# Mutating an antibody Fv against a ferredoxin

The starting design was an antibody Fv seated against a ferredoxin from Enterococcaceae. All structures and outcomes here were predicted by computer, and none was tested experimentally.

Target sequence: MKNCQIIPERCIACGICELVAPNIFEYDDEGIVRFVLEPNAQHQFIPTSEETAVLEAYRKCPVRAIVLDK

Starting design: VH: EVQLVQSGAEVKKPGESLKISCKGSGYDFASYHIAWVRQMPGKGLEWMGMILAYADFTRYSPSFQGQVTISADKSITTAYLQWSSLKASDTAMYYCARPLDAWTQELAYWGQGTLVTVSS VL: DIVMTQTPLSSPVTLGQPASISCRSSQSLVRGSRGNLLSWLQQRPGQPPRLLIYKASNRASGVPDRFSGSGAGTDFTLKISRVEAEDVGVYYCMQDLRTPSTFGGGTKVEIK

This is the structural model for those sequences.
């Protein structure tokens, strides 16, 4: 279980986060990233089953809008 | 106006390589992904994969992973679909398409198609 | 992969009469406030596909109002209120929820 932070003000509406981790990330009507289960949160614990997908989203985000604890 | 213009029809033999193109215009090319869709003769549509040029991010359908290469050149606003060794079963119409919005998947803009014929 | 099942496979219709096409998905296509992520495409003979409907019920730009989409969850319908000669072609549903995007097998609309 890892802690994940999003920084919505960095998001460029590129679509990658939802594509690679659809159970964790979604987009608002402007294409800005948010958490599926807690749309207003900036932090969420990531279940073990989703860690690989979230790590991919973290690595692929071109603007570092996703931050992970080690 | 958003336009996707594809390269012309190809007639090839099995074992040959091929790279077909899709040039986007009328929008910020790098900010929207391009999907590739196959339509075999007399058959339906199959999503092959996509590329987002801004991030050099590609995603493939499992059915096409390792079978084709999707790439893009932002400087000339062009996406590519590429085979290293064609098979007769690659005979099909290939479309490129762009979603309505940068973060969505509905394919709103379509190229005219590139017919690829592979025969011995 | 999300399986999309269309019926009928062929829909011969008299000019001016309605047509109705059904699409069923193997799982719900609902995505929060974005609604039902289901598209309808039209492919006229010899042409590329054209987006008709997105989010189950929104008509794309330039699409006549005789085309309408409805449904939710796993069951969706495309209706043509009065079929015209230019409506001949193959219609596909497409799910927009997950990659790989997947299509129904198509429904051929033709004039009898």
């Amino acid at each position: 279980m890892k802690n994940c932070q999003i920084i919505p003000e960095r998001c460029i509406a590129c679509g990658i986060c939802e594509l690679v981790a659809p159970n964790i990330f979604e987009y608002d009507d402007e294409g800005i990233v948010r958490f599926v289960l807690e749309p207003n949160a900036q932090h969420q614990f990531i279940p073990t089953s989703e860690e690989t997908a979230v790590l991919e989203a973290y690595r692929k985000c071109p603007v570092r809008a996703i931050v992970l604890d080690k | 106006e958003v336009q996707l213009v594809q390269s012309g029809a190809e007639v090839k033999k099995p074992g040959e390589s091929l790279k077909i193109s899709c040039k986007g215009s009328g929008y910020d090319f790098a900010s929207y992904h391009i999907a590739w869709v196959r339509q075999m003769p007399g058959k339906g549509l199959e999503w092959m994969g996509m590329i987002l040029a801004y991030a050099d991010f590609t995603r493939y359908s499992p059915s096409f992973q390792g079978q084709v290469t999707i790439s893009a050149d932002k400087s000339i606003t062009t996406a590519y679909l590429q085979w290293s060794s064609l098979k007769a079963s690659d005979t099909a119409m290939y479309y490129c398409a762009r979603p309505l919005d940068a973060w969505t998947q509905e394919l709103a803009y379509w190229g005219q198609g590139t017919l690829v014929t592979v025969s011995s | 992969d999300i399986v999309m099942t269309q019926t009928p496979l062929s829909s011969p219709v008299t000019l001016g009469q309605p047509a109705s096409i059904s699409c069923r998905s193997s799982q719900s296509l609902v995505r929060g406030s974005r609604g039902n992520l289901l598209s309808w495409l039209q492919q006229r003979p010899g042409q590329p596909p054209r987006l008709l409907i997105y989010k189950a019920s929104n008509r794309a730009s330039g699409v006549p109002d005789r085309f309408s989409g409805s449904g939710a969850g796993t069951d969706f319908t495309l209706k043509i209120s009065r079929v015209e000669a230019e409506d001949v072609g193959v219609y596909y549903c497409m799910q927009d929820l997950r990659t790989p995007s997947t299509f129904g097998g198509g429904t051929k609309v033709e004039i009898k």

Binder residues are marked HC (heavy chain) or LC (light chain) and numbered sequentially along each chain.

CDR-H2 covered a largely hydrophobic patch. HC M50 lay against target L19, HC L52 against target C14 and I16, HC Y54 against target I12 and P62, and HC F57 against target I16, V20 and K60. From CDR-H3, HC W103 reached target A13, Y27, E30 and G31.

The light chain's side was more polar. LC R31 and LC R34 formed salt bridges with target E18, LC R31 also hydrogen-bonded to the target backbone at P22 and F25, and LC R98 hydrogen-bonded to target N23.

Each variant was built on and compared with the best design so far, the incumbent.

## HC Y54P/LC R31Y

HC Y54P/LC R31Y ranked far worse than the start, and the binder could not be placed reliably. Tyrosine lacks the charge that paired LC R31 with target E18, while proline removed the aromatic ring beside target I12 and P62. Either loss could have been responsible.

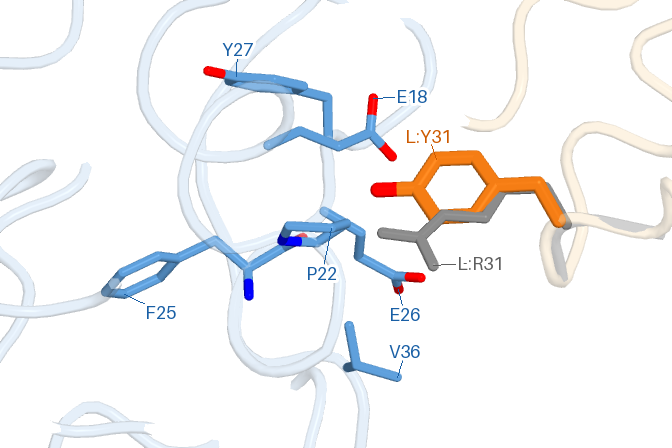
LC R31Y, overlaid on the earlier pose near target E18, P22 and F25, with the old side chain gray, the new one orange and target residues blue. The close-ups each come from a single predicted structure, whose polar contacts are dashed; the discussion ignores those that don't recur across predictions.

## HC Y54L/W103R

HC Y54L/W103R left the ranking about level, so the incumbent stayed. The leucine only grazed target I12, and the arginine kept tryptophan's contacts with target A13 and G31 but lost Y27 and E30. Neither aromatic ring appeared indispensable in this combination.

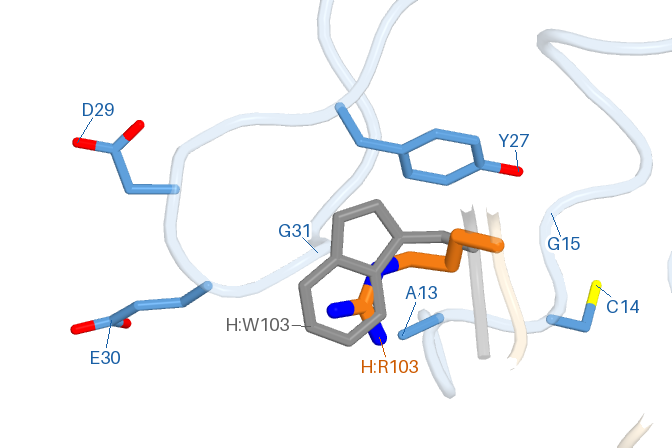
HC W103R beside target A13, Y27, E30 and G31.

## HC M50V/F57V

HC M50V/F57V also ranked about the same and was set aside. The shorter HC V50 scarcely reached target L19, while HC V57 traded target I16 for L19. HC R59 lost its hydrogen bond to the target L19 backbone, but HC H33 met that leucine and the HC A55 backbone bonded to target K60. Gains and losses may have cancelled.

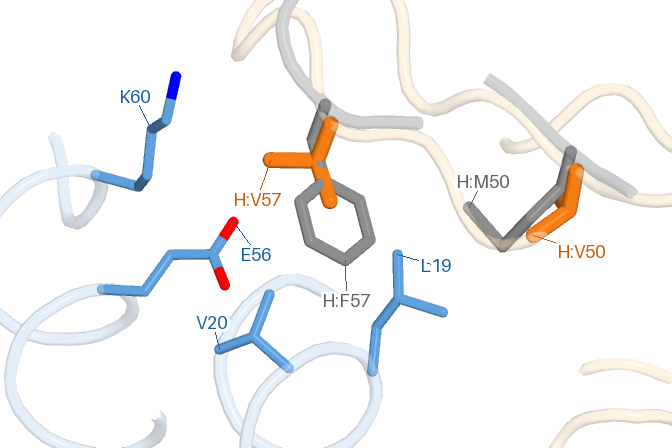
HC M50V/F57V near target L19, V20 and K60, with the old binder overlaid on the new pose.

## HC Y54W/LC S33W/LC R34D

HC Y54W/LC S33W/LC R34D was predicted to destabilize the complex severely, leaving no dependable pose. Aspartate put a negative charge where LC R34 had paired with target E18, making repulsion plausible. The bulky tryptophans were also suspects, one having replaced a serine that hydrogen-bonded to the target's own R34.

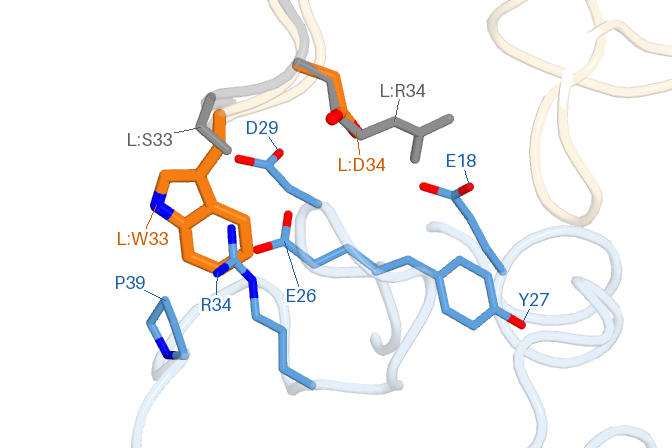
LC S33W/R34D, overlaid on the earlier pose near target E18, E26 and R34.

## HC W103Y/Q105R

With HC W103Y/Q105R, the ranking hardly moved. Tyrosine kept the tryptophan's packing partners and added hydrogen bonds with target Y27 and the D29 backbone. HC R105 formed a salt bridge with target E18, where glutamine had merely brushed target L19. The richer contacts did not explain the flat outcome, and neither mutation was kept.

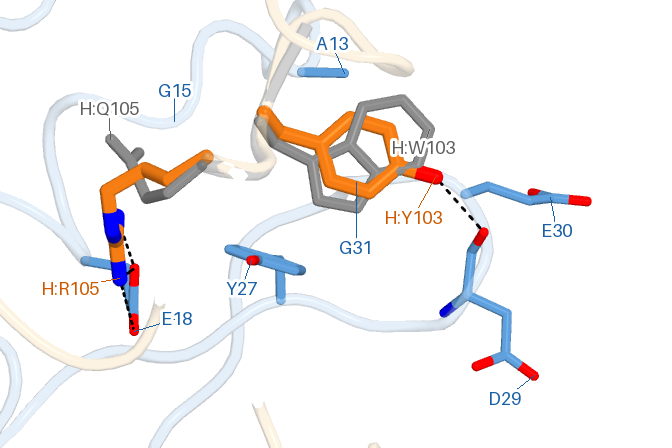
HC W103Y/Q105R with target E18, Y27 and D29.

## HC L52V/F57T

HC L52V/F57T ranked worse, with an uncertain placement. Both original side chains had lain against target I16, and both replacements were smaller and beta-branched. Since valine had been tolerated at HC 57, the cost may have come from threonine's polarity or from shortening HC 52 as well.

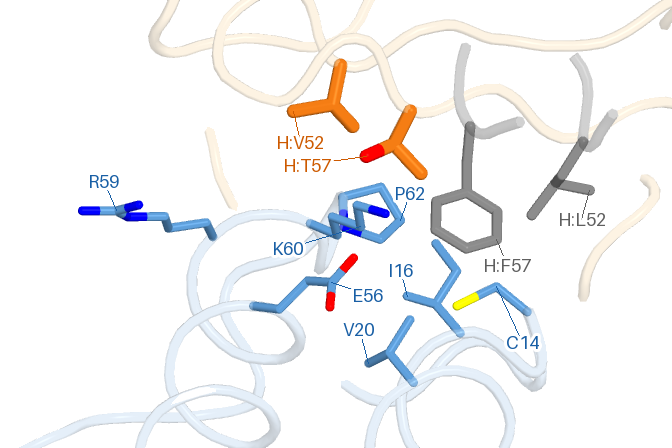
HC L52V/F57T near target C14, I16, V20 and K60.

## HC A53P/LC R31K

HC A53P/LC R31K roughly tied with the incumbent and did not replace it. Lysine preserved the salt bridge to target E18 and the hydrogen bonds to the target backbone at P22 and F25, suggesting that another flexible cation could do arginine's job. HC 53 made no consistent target contact before or after.

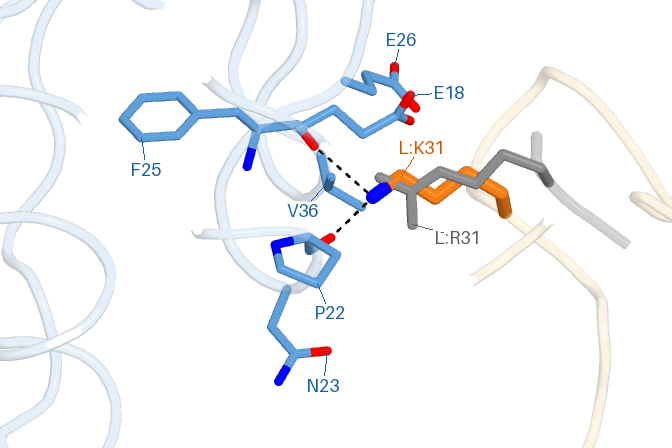
LC R31K among target E18, P22, F25 and E26.

## HC Q105H/LC G35K

HC Q105H/LC G35K ranked better and became the incumbent. Histidine settled against target L19, which glutamine had only brushed, and HC F57 reached that leucine too, although HC L52 lost target C14. Better coverage of the leucine was a plausible cause. LC K35, like the glycine before it, had no steady partner, but could have contributed through loop shape or charge.

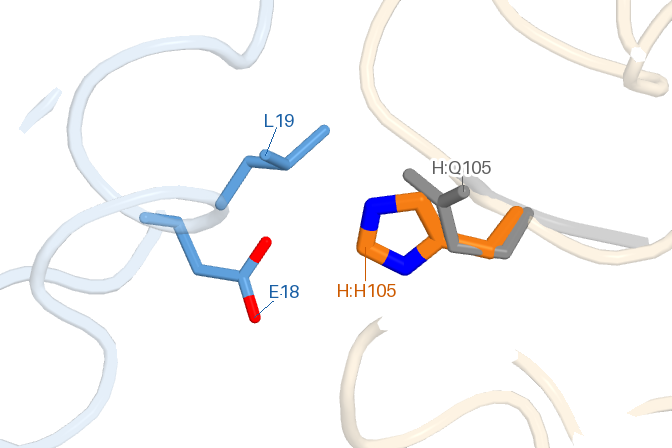
HC Q105H beside target E18 and L19.

## HC R59M/LC R31F

HC R59M/LC R31F fell far below the new incumbent and yielded no trustworthy pose. Neither new side chain could reproduce the arginines' hydrogen bonds to the target backbone, and phenylalanine could not pair with target E18. The HC R59 bond had vanished harmlessly before, which cast more suspicion on LC R31F.

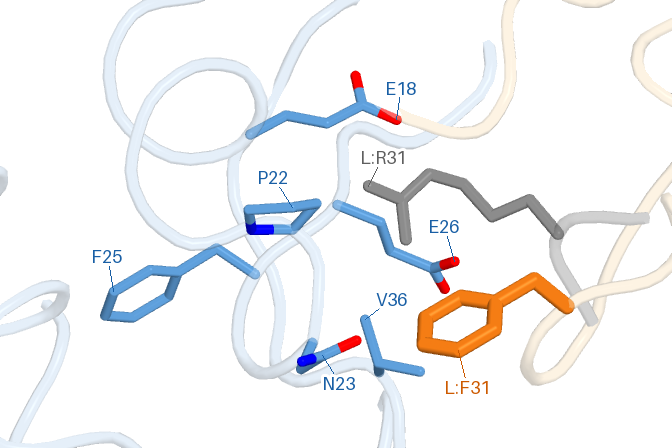
LC R31F near target E18, P22 and F25.

## HC W103I/LC R98S

HC W103I/LC R98S was predicted to destabilize the complex. Isoleucine still met target A13, Y27 and G31, exchanging E30 for G15. Serine, however, gave up the arginine's contact with target P22 and its hydrogen bond to target N23. That lost reach may have mattered more, though the mutations were not tested separately.

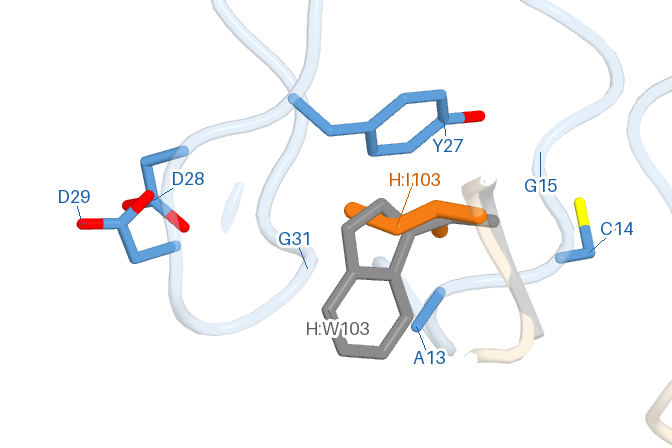
HC W103I with target A13, G15, Y27 and G31.

## HC Y54L/T104I

The HC Y54L/T104I variant ranked worse. Leucine lost target P62 and only skimmed I12, while isoleucine lost the threonine's contact with target Y27. Because HC Y54L had appeared in a neutral variant, HC T104I was the likelier cause, although the backgrounds differed.

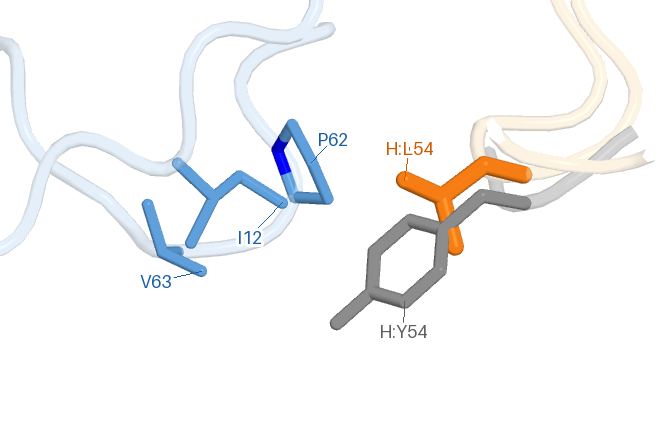
HC Y54L near target I12, P62 and V63.

## HC R59I/LC R31H/LC K35I

The ranking dropped sharply with HC R59I/LC R31H/LC K35I, and the binder's position was unresolved. Histidine is shorter than arginine and mostly neutral, so it was probably a poor partner for target E18. Every mutation here also removed positive charge from a binder facing an acidic target.

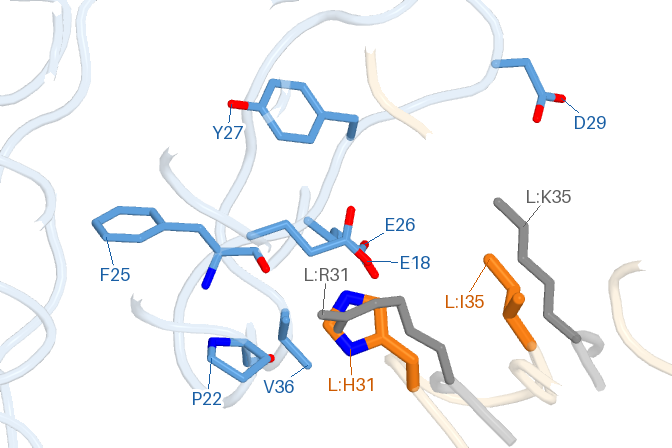
LC R31H/K35I near target E18, P22, E26 and D29.

## HC H33W/A102T

HC H33W/A102T was predicted to stabilize the complex, and both mutations were carried forward. Where histidine had made no lasting contact, tryptophan lay across target I16 and L19 and hydrogen-bonded to the C14 backbone. Threonine turned alanine's faint contact into a hydrogen bond with the target A13 backbone. Both side chains can offer a donor to a backbone carbonyl, and together they apparently outweighed the hydrogen bonds lost by HC R59 and LC R98.

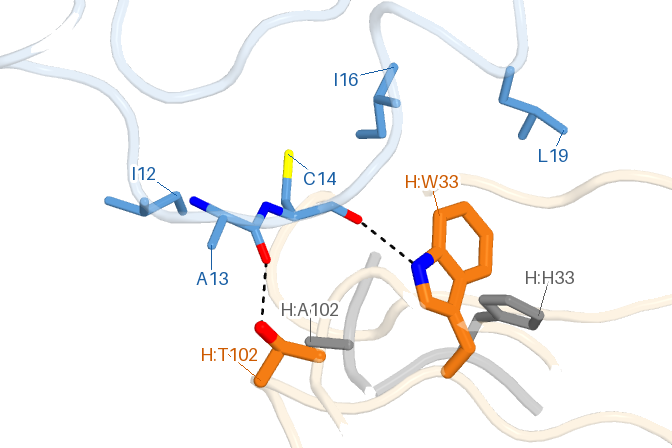
HC H33W/A102T with target A13, C14, I16 and L19.

## HC Y54W/HC F57I/LC R98V

HC Y54W/HC F57I/LC R98V ranked far worse and gave no reliable arrangement to inspect. Tryptophan may have crowded target I12 and P62, or isoleucine may have fitted poorly where phenylalanine had spanned target I16, L19, V20 and K60. LC R98 had by then been only lightly engaged with target P22 and N23.

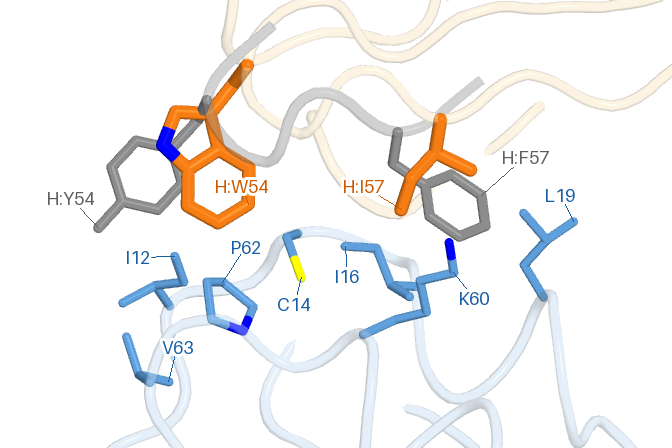
HC Y54W/F57I near target I12, I16, L19, K60 and P62.

## HC F57W/LC G32F

A large destabilization was predicted for HC F57W/LC G32F, again without a credible pose. Tryptophan may have been too big for the phenylalanine's place by target I16 and V20. Alternatively, replacing the glycine near target E26 may have distorted the loop carrying LC R31 and LC R34.

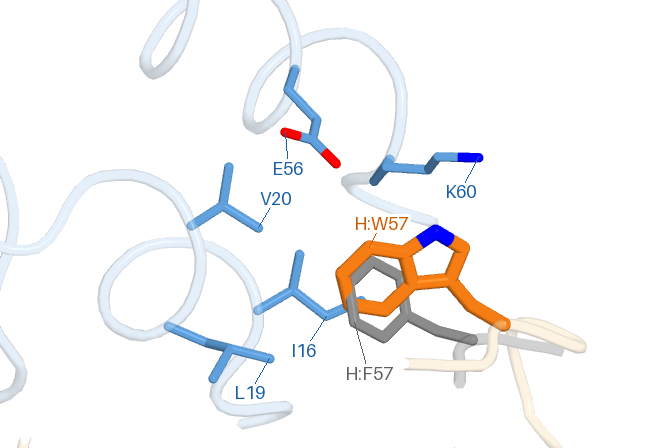
HC F57W near target I16, L19, V20 and K60.

## HC M50L/HC D101L/LC T99V

HC M50L/HC D101L/LC T99V ranked better and took over as incumbent. HC L50 and LC V99 touched target L19 as their predecessors had, but with pure hydrocarbon side chains, which may suit a leucine better. HC 101 had no stable target contact in either form. Elsewhere, HC R59 gained a salt bridge with target E56, LC R34 met target E26, and LC R98 regained its bond to target N23. No single mutation could be credited.

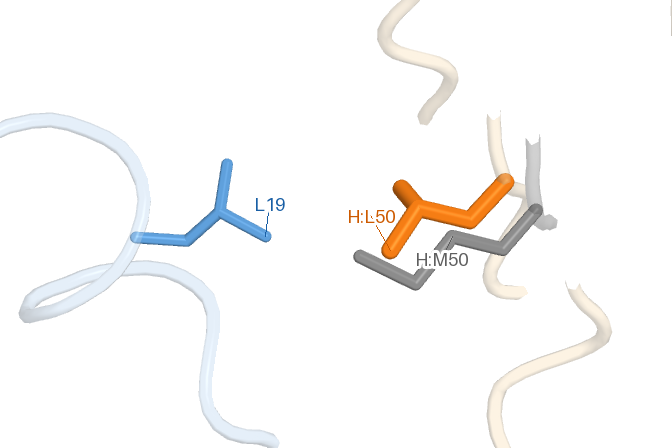
HC M50L beside target L19.

## HC Y54F/T102K

HC Y54F/T102K ranked worse and was dropped. Phenylalanine retained tyrosine's contacts with target I12 and P62, although neighboring HC A55 slipped off that proline. Lysine lost the threonine's hydrogen bond to the target A13 backbone and sat only loosely nearby, which seemed the likelier cost.

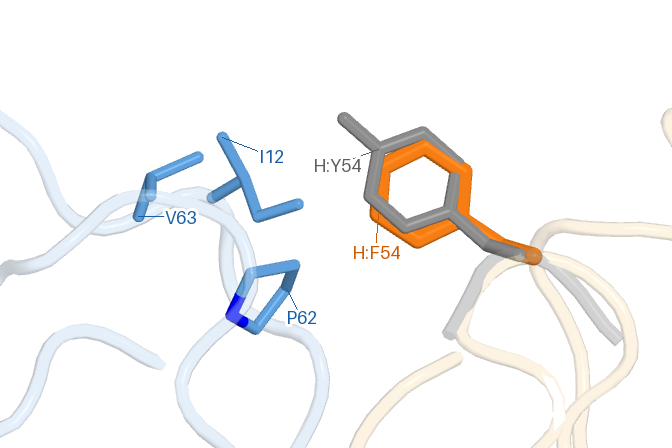
HC Y54F with target I12, P62 and V63.

## The final design

The best design carried HC H33W/M50L/D101L/A102T/Q105H and LC G35K/T99V. It ranked far better than the start, with moderate confidence in its predicted interface.

Final sequence: VH: EVQLVQSGAEVKKPGESLKISCKGSGYDFASYWIAWVRQMPGKGLEWMGLILAYADFTRYSPSFQGQVTISADKSITTAYLQWSSLKASDTAMYYCARPLLTWTHELAYWGQGTLVTVSS VL: DIVMTQTPLSSPVTLGQPASISCRSSQSLVRGSRKNLLSWLQQRPGQPPRLLIYKASNRASGVPDRFSGSGAGTDFTLKISRVEAEDVGVYYCMQDLRVPSTFGGGTKVEIK

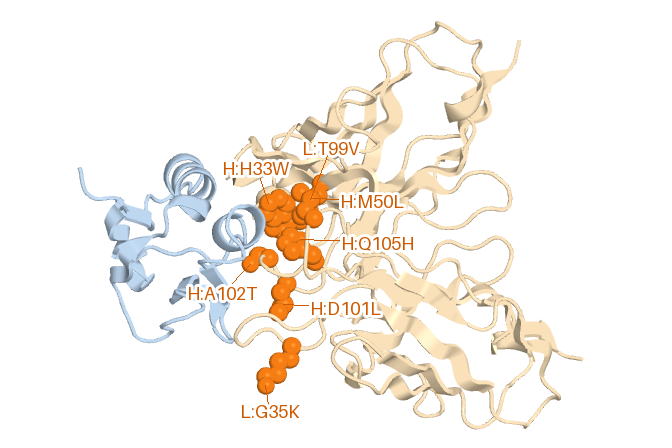
The whole final complex, with the target pale blue, the binder pale orange and side chains that differ from the start as orange spheres.

## What this target wants from a binder

Mutations always came in groups, so the lessons for single positions are inferences.

The predictions favored close packing around target L19, and every improvement changed a residue that ended up against it. The preferred set was tryptophan at HC 33, leucine at HC 50, histidine at HC 105 and valine at LC 99, with HC L52, HC Y54 and HC F57 covering the adjoining hydrophobic surface. They also favored hydrogen bonds from HC W33 and HC T102 to the target backbone at C14 and A13.

Opposite target E18, the predictions favored positive charge: arginine or lysine at LC 31 and arginine at LC 34. Arginines at HC 59 and LC 98 added polar links to target E56 and N23. HC 103 was more forgiving, with tyrosine and arginine each appearing in neutral variants.

The changes to avoid were aromatic rings at LC 31, an acid at LC 34, and extra bulk at HC 54, HC 57, LC 32 or LC 33, all seen only in variants that ranked far worse. Added contacts alone did not guarantee a better rank. The predicted gains came with filling in around the target's hydrophobic patch while keeping the light chain's salt bridges intact.